# A nanobody against the strands and loops of an Erythrobacter reductase

The surface this nanobody covers is a patch of beta strands edged by loops, where hydrophobic side chains lie beside charged ones. It belongs to phosphoadenosine phosphosulfate reductase from Erythrobacter, though the sequence may represent just one domain. All structures and binding outcomes here are computed, with no experiment behind them.

Target: MIGLNGIAMLAACGAETGVQVDDAPVSNPAELEASLAADGQPAEGFYRAVDETGFVLIEELRSDGTYVFTDADGKLIEEGTYVQRTPQLPCFTPKAEGAVEKCYLDEIGEDGVWRTTDPDTGIVSVIERIEQL

Starting nanobody: QVQLQESGGGLVQPGGSLRLSCAASGTLANLYYLGWYRQAPGKERELVASITSSLYTNYAESVEGRFTISRDNVKNTLYLQMNSLKPEDTAMYYCRDNIRQSWGQGTQVTVSS

Computed backbone of the complex, before any changes:
Amino acid sequence: MIGLNGIAMLAACGAETGVQVDDAPVSNPAELEASLAADGQPAEGFYRAVDETGFVLIEELRSDGTYVFTDADGKLIEEGTYVQRTPQLPCFTPKAEGAVEKCYLDEIGEDGVWRTTDPDTGIVSVIERIEQL
Amino acid sequence: QVQLQESGGGLVQPGGSLRLSCAASGTLANLYYLGWYRQAPGKERELVASITSSLYTNYAESVEGRFTISRDNVKNTLYLQMNSLKPEDTAMYYCRDNIRQSWGQGTQVTVSS
Repeated sequence: MIGLNGIAMLAACGAETGVQVDDAPVSNPAELEASLAADGQPAEGFYRAVDETGFVLIEELRSDGTYVFTDADGKLIEEGTYVQRTPQLPCFTPKAEGAVEKCYLDEIGEDGVWRTTDPDTGIVSVIERIEQL
Repeated sequence: QVQLQESGGGLVQPGGSLRLSCAASGTLANLYYLGWYRQAPGKERELVASITSSLYTNYAESVEGRFTISRDNVKNTLYLQMNSLKPEDTAMYYCRDNIRQSWGQGTQVTVSS
């Protein structure tokens, strides 16, 4: 998620005192960015993802780092933990034996449409935030 | 389009086991959300088990602990291992691509004393 951590250290190198900033006021800019989604807002919330076949996935991302995916009728499809490695790279680890983290590629195009690409299938879904269900 | 073909059904005594297979044309890795369903005569189809490409599984309460769904992307096959079979498990069993809503033709499982 935070592969460019070294860039965020510019503020620490420019500190006016030059001493250790054990209580630095901006010690976790990467943690804040890790919680942001592709639209620049906190990742927590509810989303509707619709793929090219018309299949609807309802996503709930929680502030404690857990997620739930359901179908349009509320039937559980998958749950587990997530991290935003970047705003464009949400990564999900299902609560399942042998599970591995899966990261999607999120992009908001010039047309304003939020698309997520499943790297295993190449399937693109359109994402929109929705109100709590 | 993906095409699905079930096999492995048959007649078995209570307490027995069967392993159902579902062969998919195309790569199974492109099939995010798969399931096994069953339908007894005169009843609605019901979900038995589902699995995502990330290996997250769900089971109907009536089969939990007895049935195991799995997938093998190398063999392009979805499986249902059915243990401790009961007469209530008698039904036509179908595999399904839940995304495309595509069904297989079904395989009959009959559990009779």

Numbering runs sequentially along each chain, without an antibody scheme. In the starting model, the binder's CDR1 and CDR2 loops meet the target around I77 and E78, while CDR3 reaches the target's F55. Each candidate makes one or two replacements in the current lead, the best design so far, and is compared with it.

## CDR3 and the target's F55

Q: Is the N98L candidate predicted to bind worse than the starting design?

A: Yes, worse. The binder's N98 only grazes the target's F55, and leucine, though hydrophobic, does no more. Over in CDR2, T52 loses its contact with the target's I77, so the cost may be indirect.

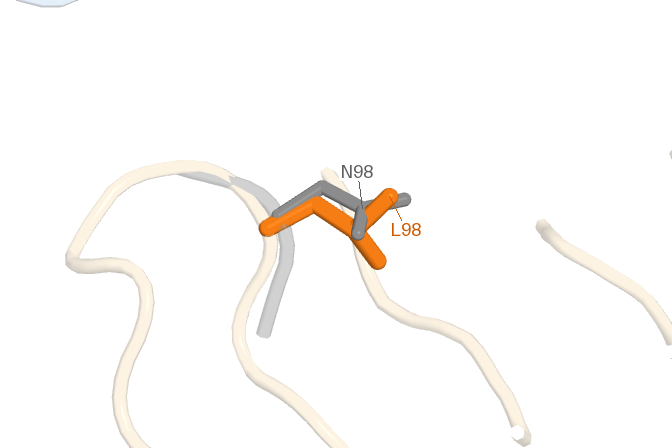
N98L, with the old side chain in gray and the new in orange; target residues, blue in these close-ups, are too distant to appear here. In every panel, a dashed line is a polar contact in that particular model; the text goes by what most predictions agree on, which may be fewer bonds.

Q: Does predicted binding rise after N98F?

A: No, it falls sharply. An aromatic ring might seem a natural partner for the target's F55, but the model finds no dependable placement for this binder. The ring may be too bulky for this spot in CDR3.

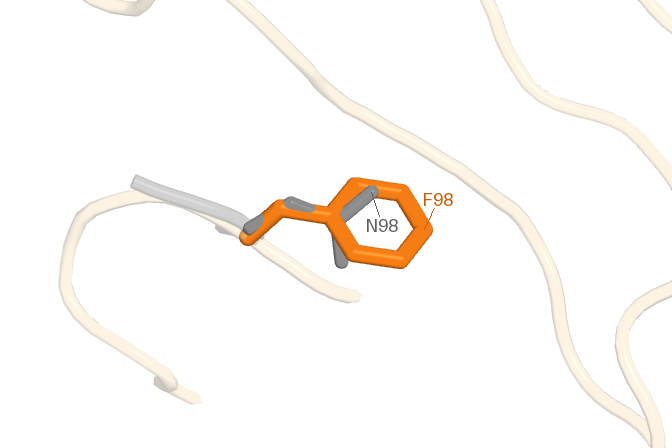
N98F, with no target residue near enough to draw.

Q: What does I99M do to predicted binding?

A: Binding becomes stronger, and this candidate takes the lead. Both isoleucine and methionine rest against the target's F55. Methionine's flexible chain may settle more comfortably on the ring, although the contacts show no difference.

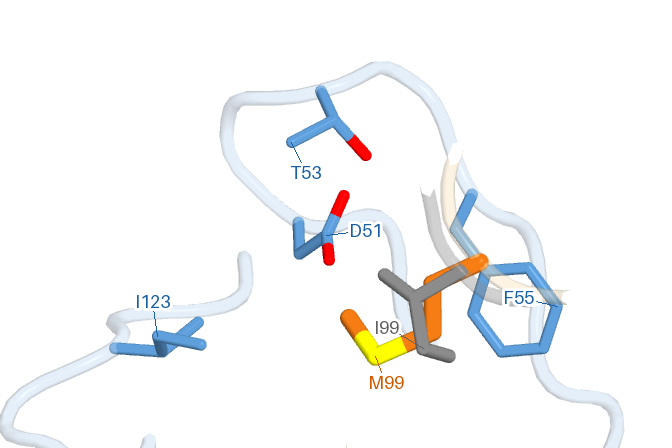
I99M beside the target's D51, T53, F55 and I123.

Q: Is M99L expected to bind worse than the current lead?

A: Yes, far worse. Methionine lies against the target's F55, whereas leucine leaves the complex without a reliable arrangement. Since isoleucine also fits here, shape presumably matters as well as hydrophobicity.

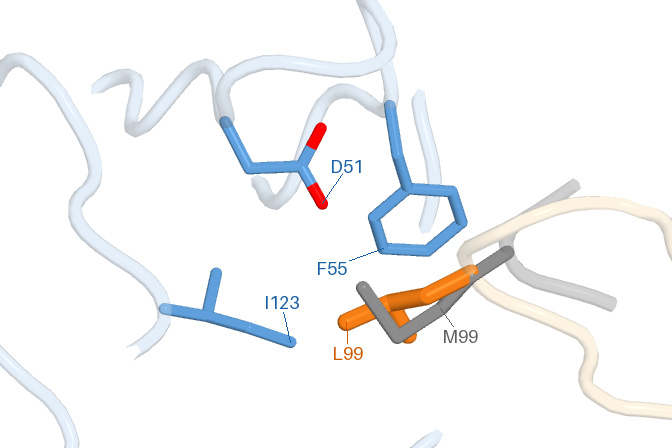
M99L near the target's D51, F55 and I123.

## Around the target's I77 and E78

Q: Does Y33L raise predicted binding?

A: No, it falls. In the current lead, Y33 of CDR1 touches the target's F55 and I77. Leucine keeps both contacts, and the binder's Y32 even gains one with the target's L57. The contacts leave the drop unexplained, but a broad ring may cover this hydrophobic surface better.

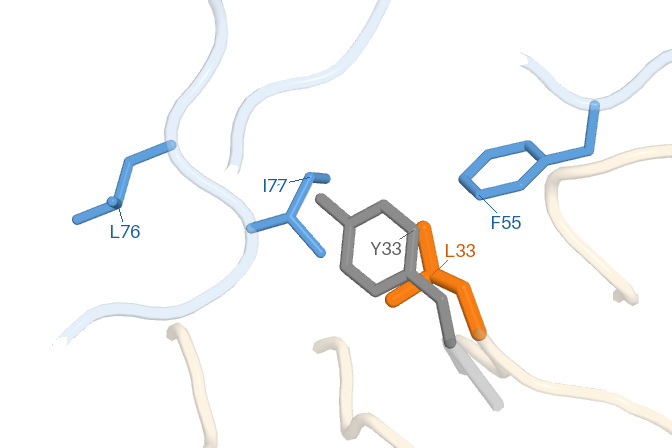
Y33L with the target's F55, L76 and I77.

Q: What consequence does S54T have for modelled binding?

A: Binding strengthens, and the current lead now carries S54T/I99M. Serine at this CDR2 position only brushes the target's E78, P94 and K102. Threonine hydrogen-bonds to E78 and sits snugly against the other two, while the binder's Y56 picks up contact with the target's L76. The added methyl group probably fills space and helps orient the hydroxyl.

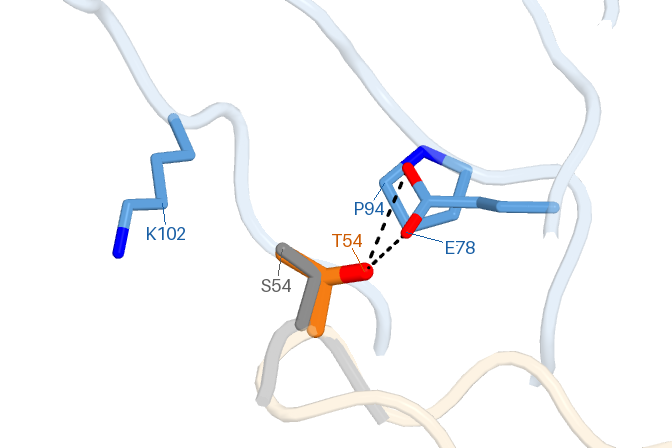
S54T among the target's E78, P94 and K102.

## CDR3 at position 98

Q: Is N98S predicted to be a worse binder than the current lead?

A: Yes, worse. Serine makes firmer contact with the target's F55 than asparagine does, and the binder's Y32 reaches the target's L57. However, the binder's M99 moves from F55 to the target's T53, and its N58 loses a hydrogen bond to the target's I77 backbone. Those losses appear to outweigh the gains.

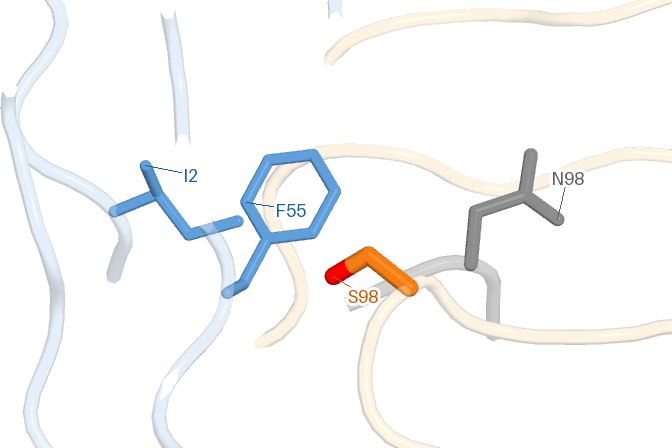
N98S with the target's I2 and F55.

## CDR2 and the stretch from E78 to K102

Q: Does predicted binding rise after S53D/Y56I?

A: No, it falls steeply, and no convincing complex emerges. The binder's S53 only skims the target's K102, but Y56 lies across the target's L76, I77, E78, E79, P94 and K95 and hydrogen-bonds to E79. Isoleucine lacks that reach and the hydroxyl. Aspartate could pair with K102, yet it also brings negative charge toward E78. This candidate cannot separate the two effects.

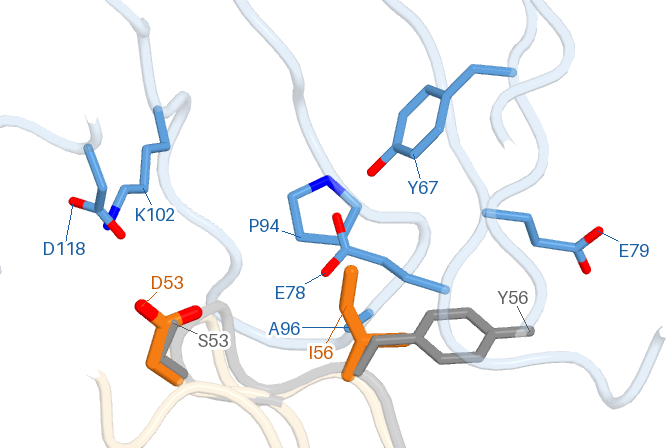
S53D/Y56I laid onto the earlier design's pose, near the target's E78, E79, P94 and K102.

Q: What is the predicted effect of Y56K?

A: Binding becomes much weaker, with no trustworthy position for the binder. Lysine's charge looks suited to the target's E78 and E79, but its thin chain probably cannot replace a flat ring that covers both strand and loop residues.

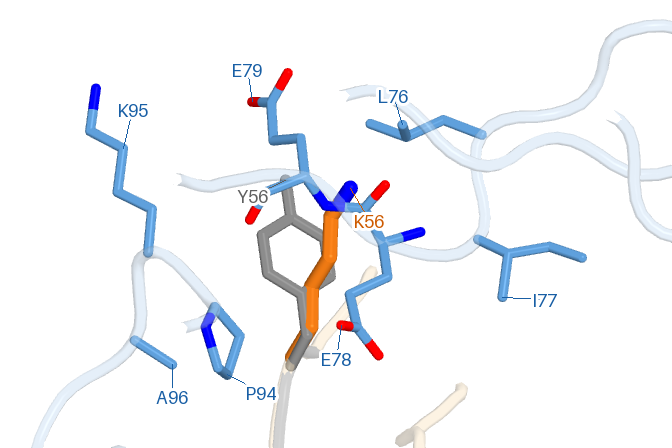
Y56K laid onto the earlier design's pose, near the target's L76, I77, E78, E79, P94 and K95.

Q: Is T54P expected to bind worse than the current lead?

A: Yes, far worse, and the model cannot place it with confidence. Threonine hydrogen-bonds to the target's E78 while touching P94 and K102. Proline has neither a hydroxyl nor a backbone NH to donate, and it may also distort CDR2.

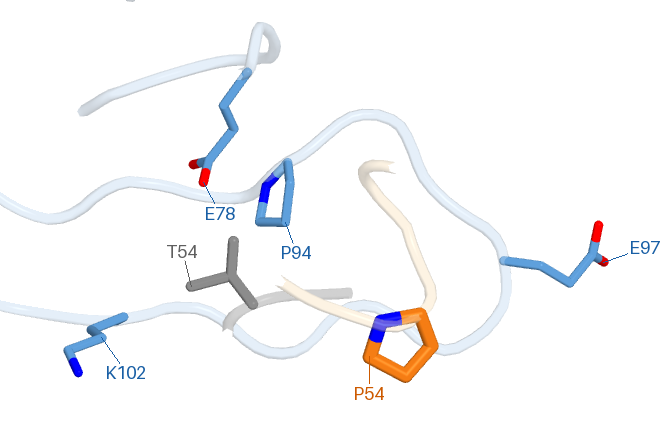
T54P laid onto the earlier design's pose, near the target's E78, P94, E97 and K102.

## CDR3 at positions 99 and 101

Q: Does M99I/Q101N raise predicted binding?

A: Yes, it rises, and this becomes the current lead. The restored isoleucine contacts the target's F55 just as methionine does, and neither residue at binder position 101 touches the target consistently. The visible gain is in CDR1, where N30 forms a hydrogen bond to the target's D51. A subtle repositioning could be responsible, but neither replacement can be credited alone.

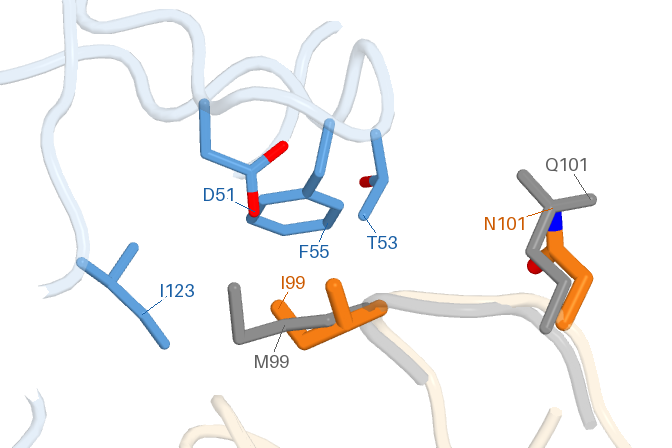
M99I/Q101N with the target's D51, T53, F55 and I123.

## CDR2 facing E78

Q: What consequence does T52L have for predicted binding?

A: Binding becomes far weaker, and the binder's placement is uncertain. T52 leans on the target's I77 and hydrogen-bonds to E78. Leucine could suit the first, but it is larger and has no hydroxyl for the second, which likely explains the loss.

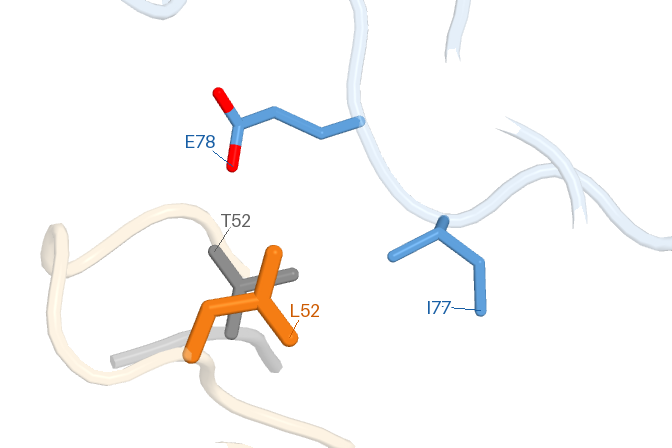
T52L beside the target's I77 and E78.

Q: Is T54S predicted to bind worse than the current lead?

A: Yes, much worse. Serine keeps contact with the target's P94 but loses K102 and the hydrogen bond to E78. This mirrors the earlier gain from S54T and suggests that the hydroxyl needs threonine's methyl group to work well here.

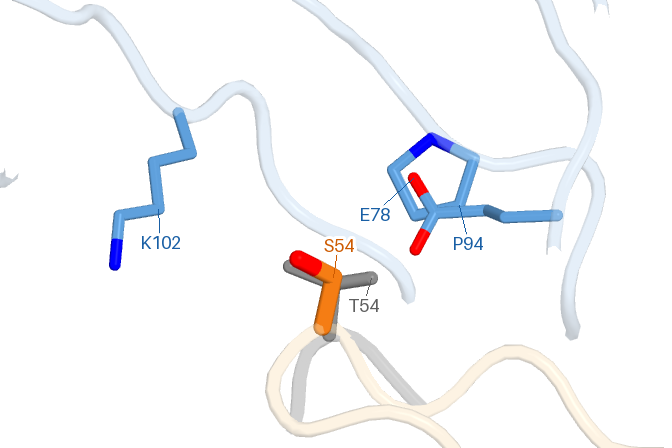
T54S among the target's E78, P94 and K102.

## CDR3, CDR1 and the target's D51

Q: Does modelled binding rise after N98M?

A: No, it falls. Like asparagine, methionine hardly reaches the target's F55. Meanwhile the binder's N30 gives up the target's D51 and I123 for T121. With larger and smaller replacements both doing worse, N98 may help set the shape of CDR3.

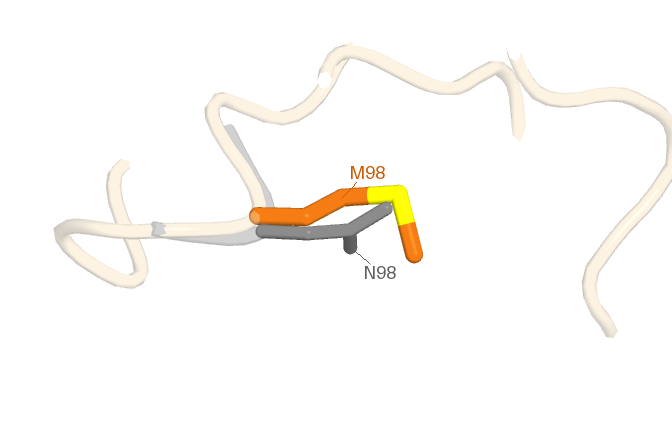
N98M, with no target residue close enough to show.

Q: What does I99L do to predicted binding?

A: Binding becomes much weaker. Leucine keeps the contact with the target's F55 and adds a backbone hydrogen bond to T53, but the binder's N30 loses its bond to the target's D51 and touches T121. These shifts hardly explain so large a drop. Leucine fares badly here in both backgrounds, perhaps because it branches farther from the backbone than isoleucine.

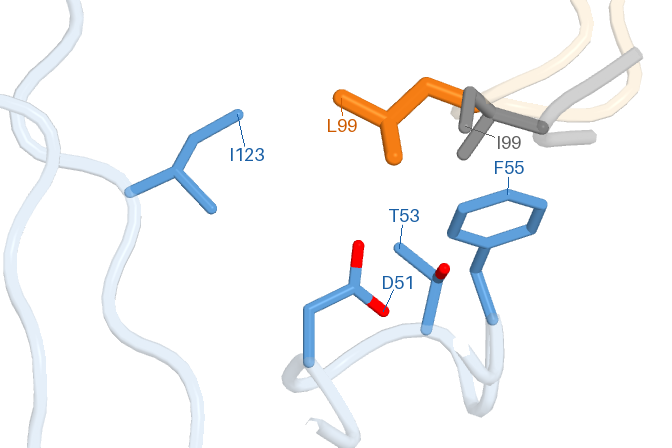
I99L with the target's D51, T53, F55 and I123.

Q: Is I99E expected to bind worse than the current lead?

A: Yes, worse. Glutamate still touches the target's F55 but puts a negative charge close to D51, where repulsion is likely. The binder's N30 loses both D51 and I123, and a new contact between its R100 and the target's T53 evidently does not compensate.

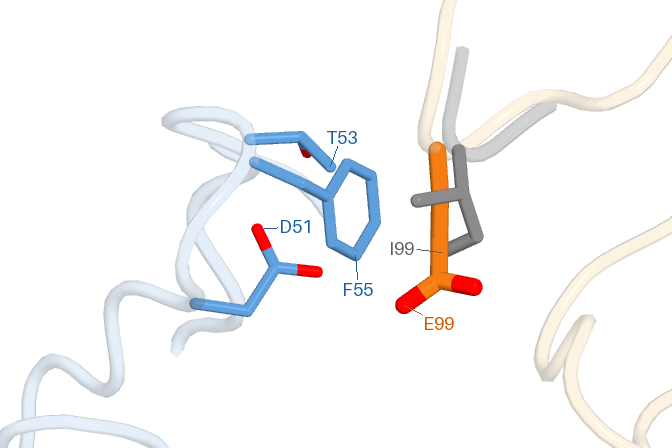
I99E near the target's D51, T53 and F55.

Q: Does predicted binding rise after N30A?

A: No, it falls. The binder's N30 hydrogen-bonds to the target's D51 and rests against I123. Alanine, short and without an amide, keeps neither contact and only just reaches T121. This suggests that the asparagine helps secure CDR1.

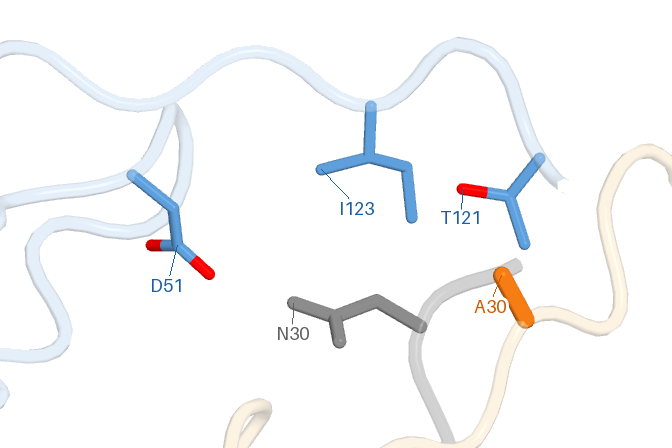
N30A with the target's D51, T121 and I123.

## What this target wants from a binder

The best design comes from the M99I/Q101N candidate. Because position 99 returns to isoleucine, it differs from the start only by S54T/Q101N. Its interface is modelled with confidence, and its predicted binding is far better than the starting design's.

Final nanobody: QVQLQESGGGLVQPGGSLRLSCAASGTLANLYYLGWYRQAPGKERELVASITSTLYTNYAESVEGRFTISRDNVKNTLYLQMNSLKPEDTAMYYCRDNIRNSWGQGTQVTVSS

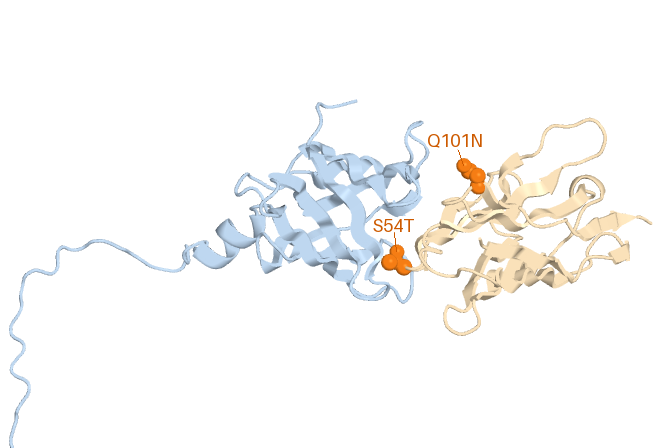
The final complex, with the target in pale blue, the binder in pale orange and the side chains that differ from the start as orange spheres.

The predictions favor a binder that surrounds the target's I77 and E78 with side chains that can both pack and hydrogen-bond. The binder's Y32 and T52 each engage both residues, and T54 bonds to E78 while fitting against P94 and K102. Y56 supplies a broad ring and a hydrogen bond to the target's E79.

At the target's F55, the models favor tyrosine at binder position 33 and isoleucine or methionine at 99. They prefer asparagine at 30, facing the target's D51, and at 98, despite its scant contact. The best design also has asparagine at 101, though that replacement is never tested alone.

The predictions discourage leucine at binder positions 33, 52 and 99, serine or proline at 54, lysine at 56, and the S53D/Y56I pair. They also count against shortening N30 to alanine, putting negative charge at 99 near the target's D51, and placing leucine, phenylalanine, serine or methionine at 98.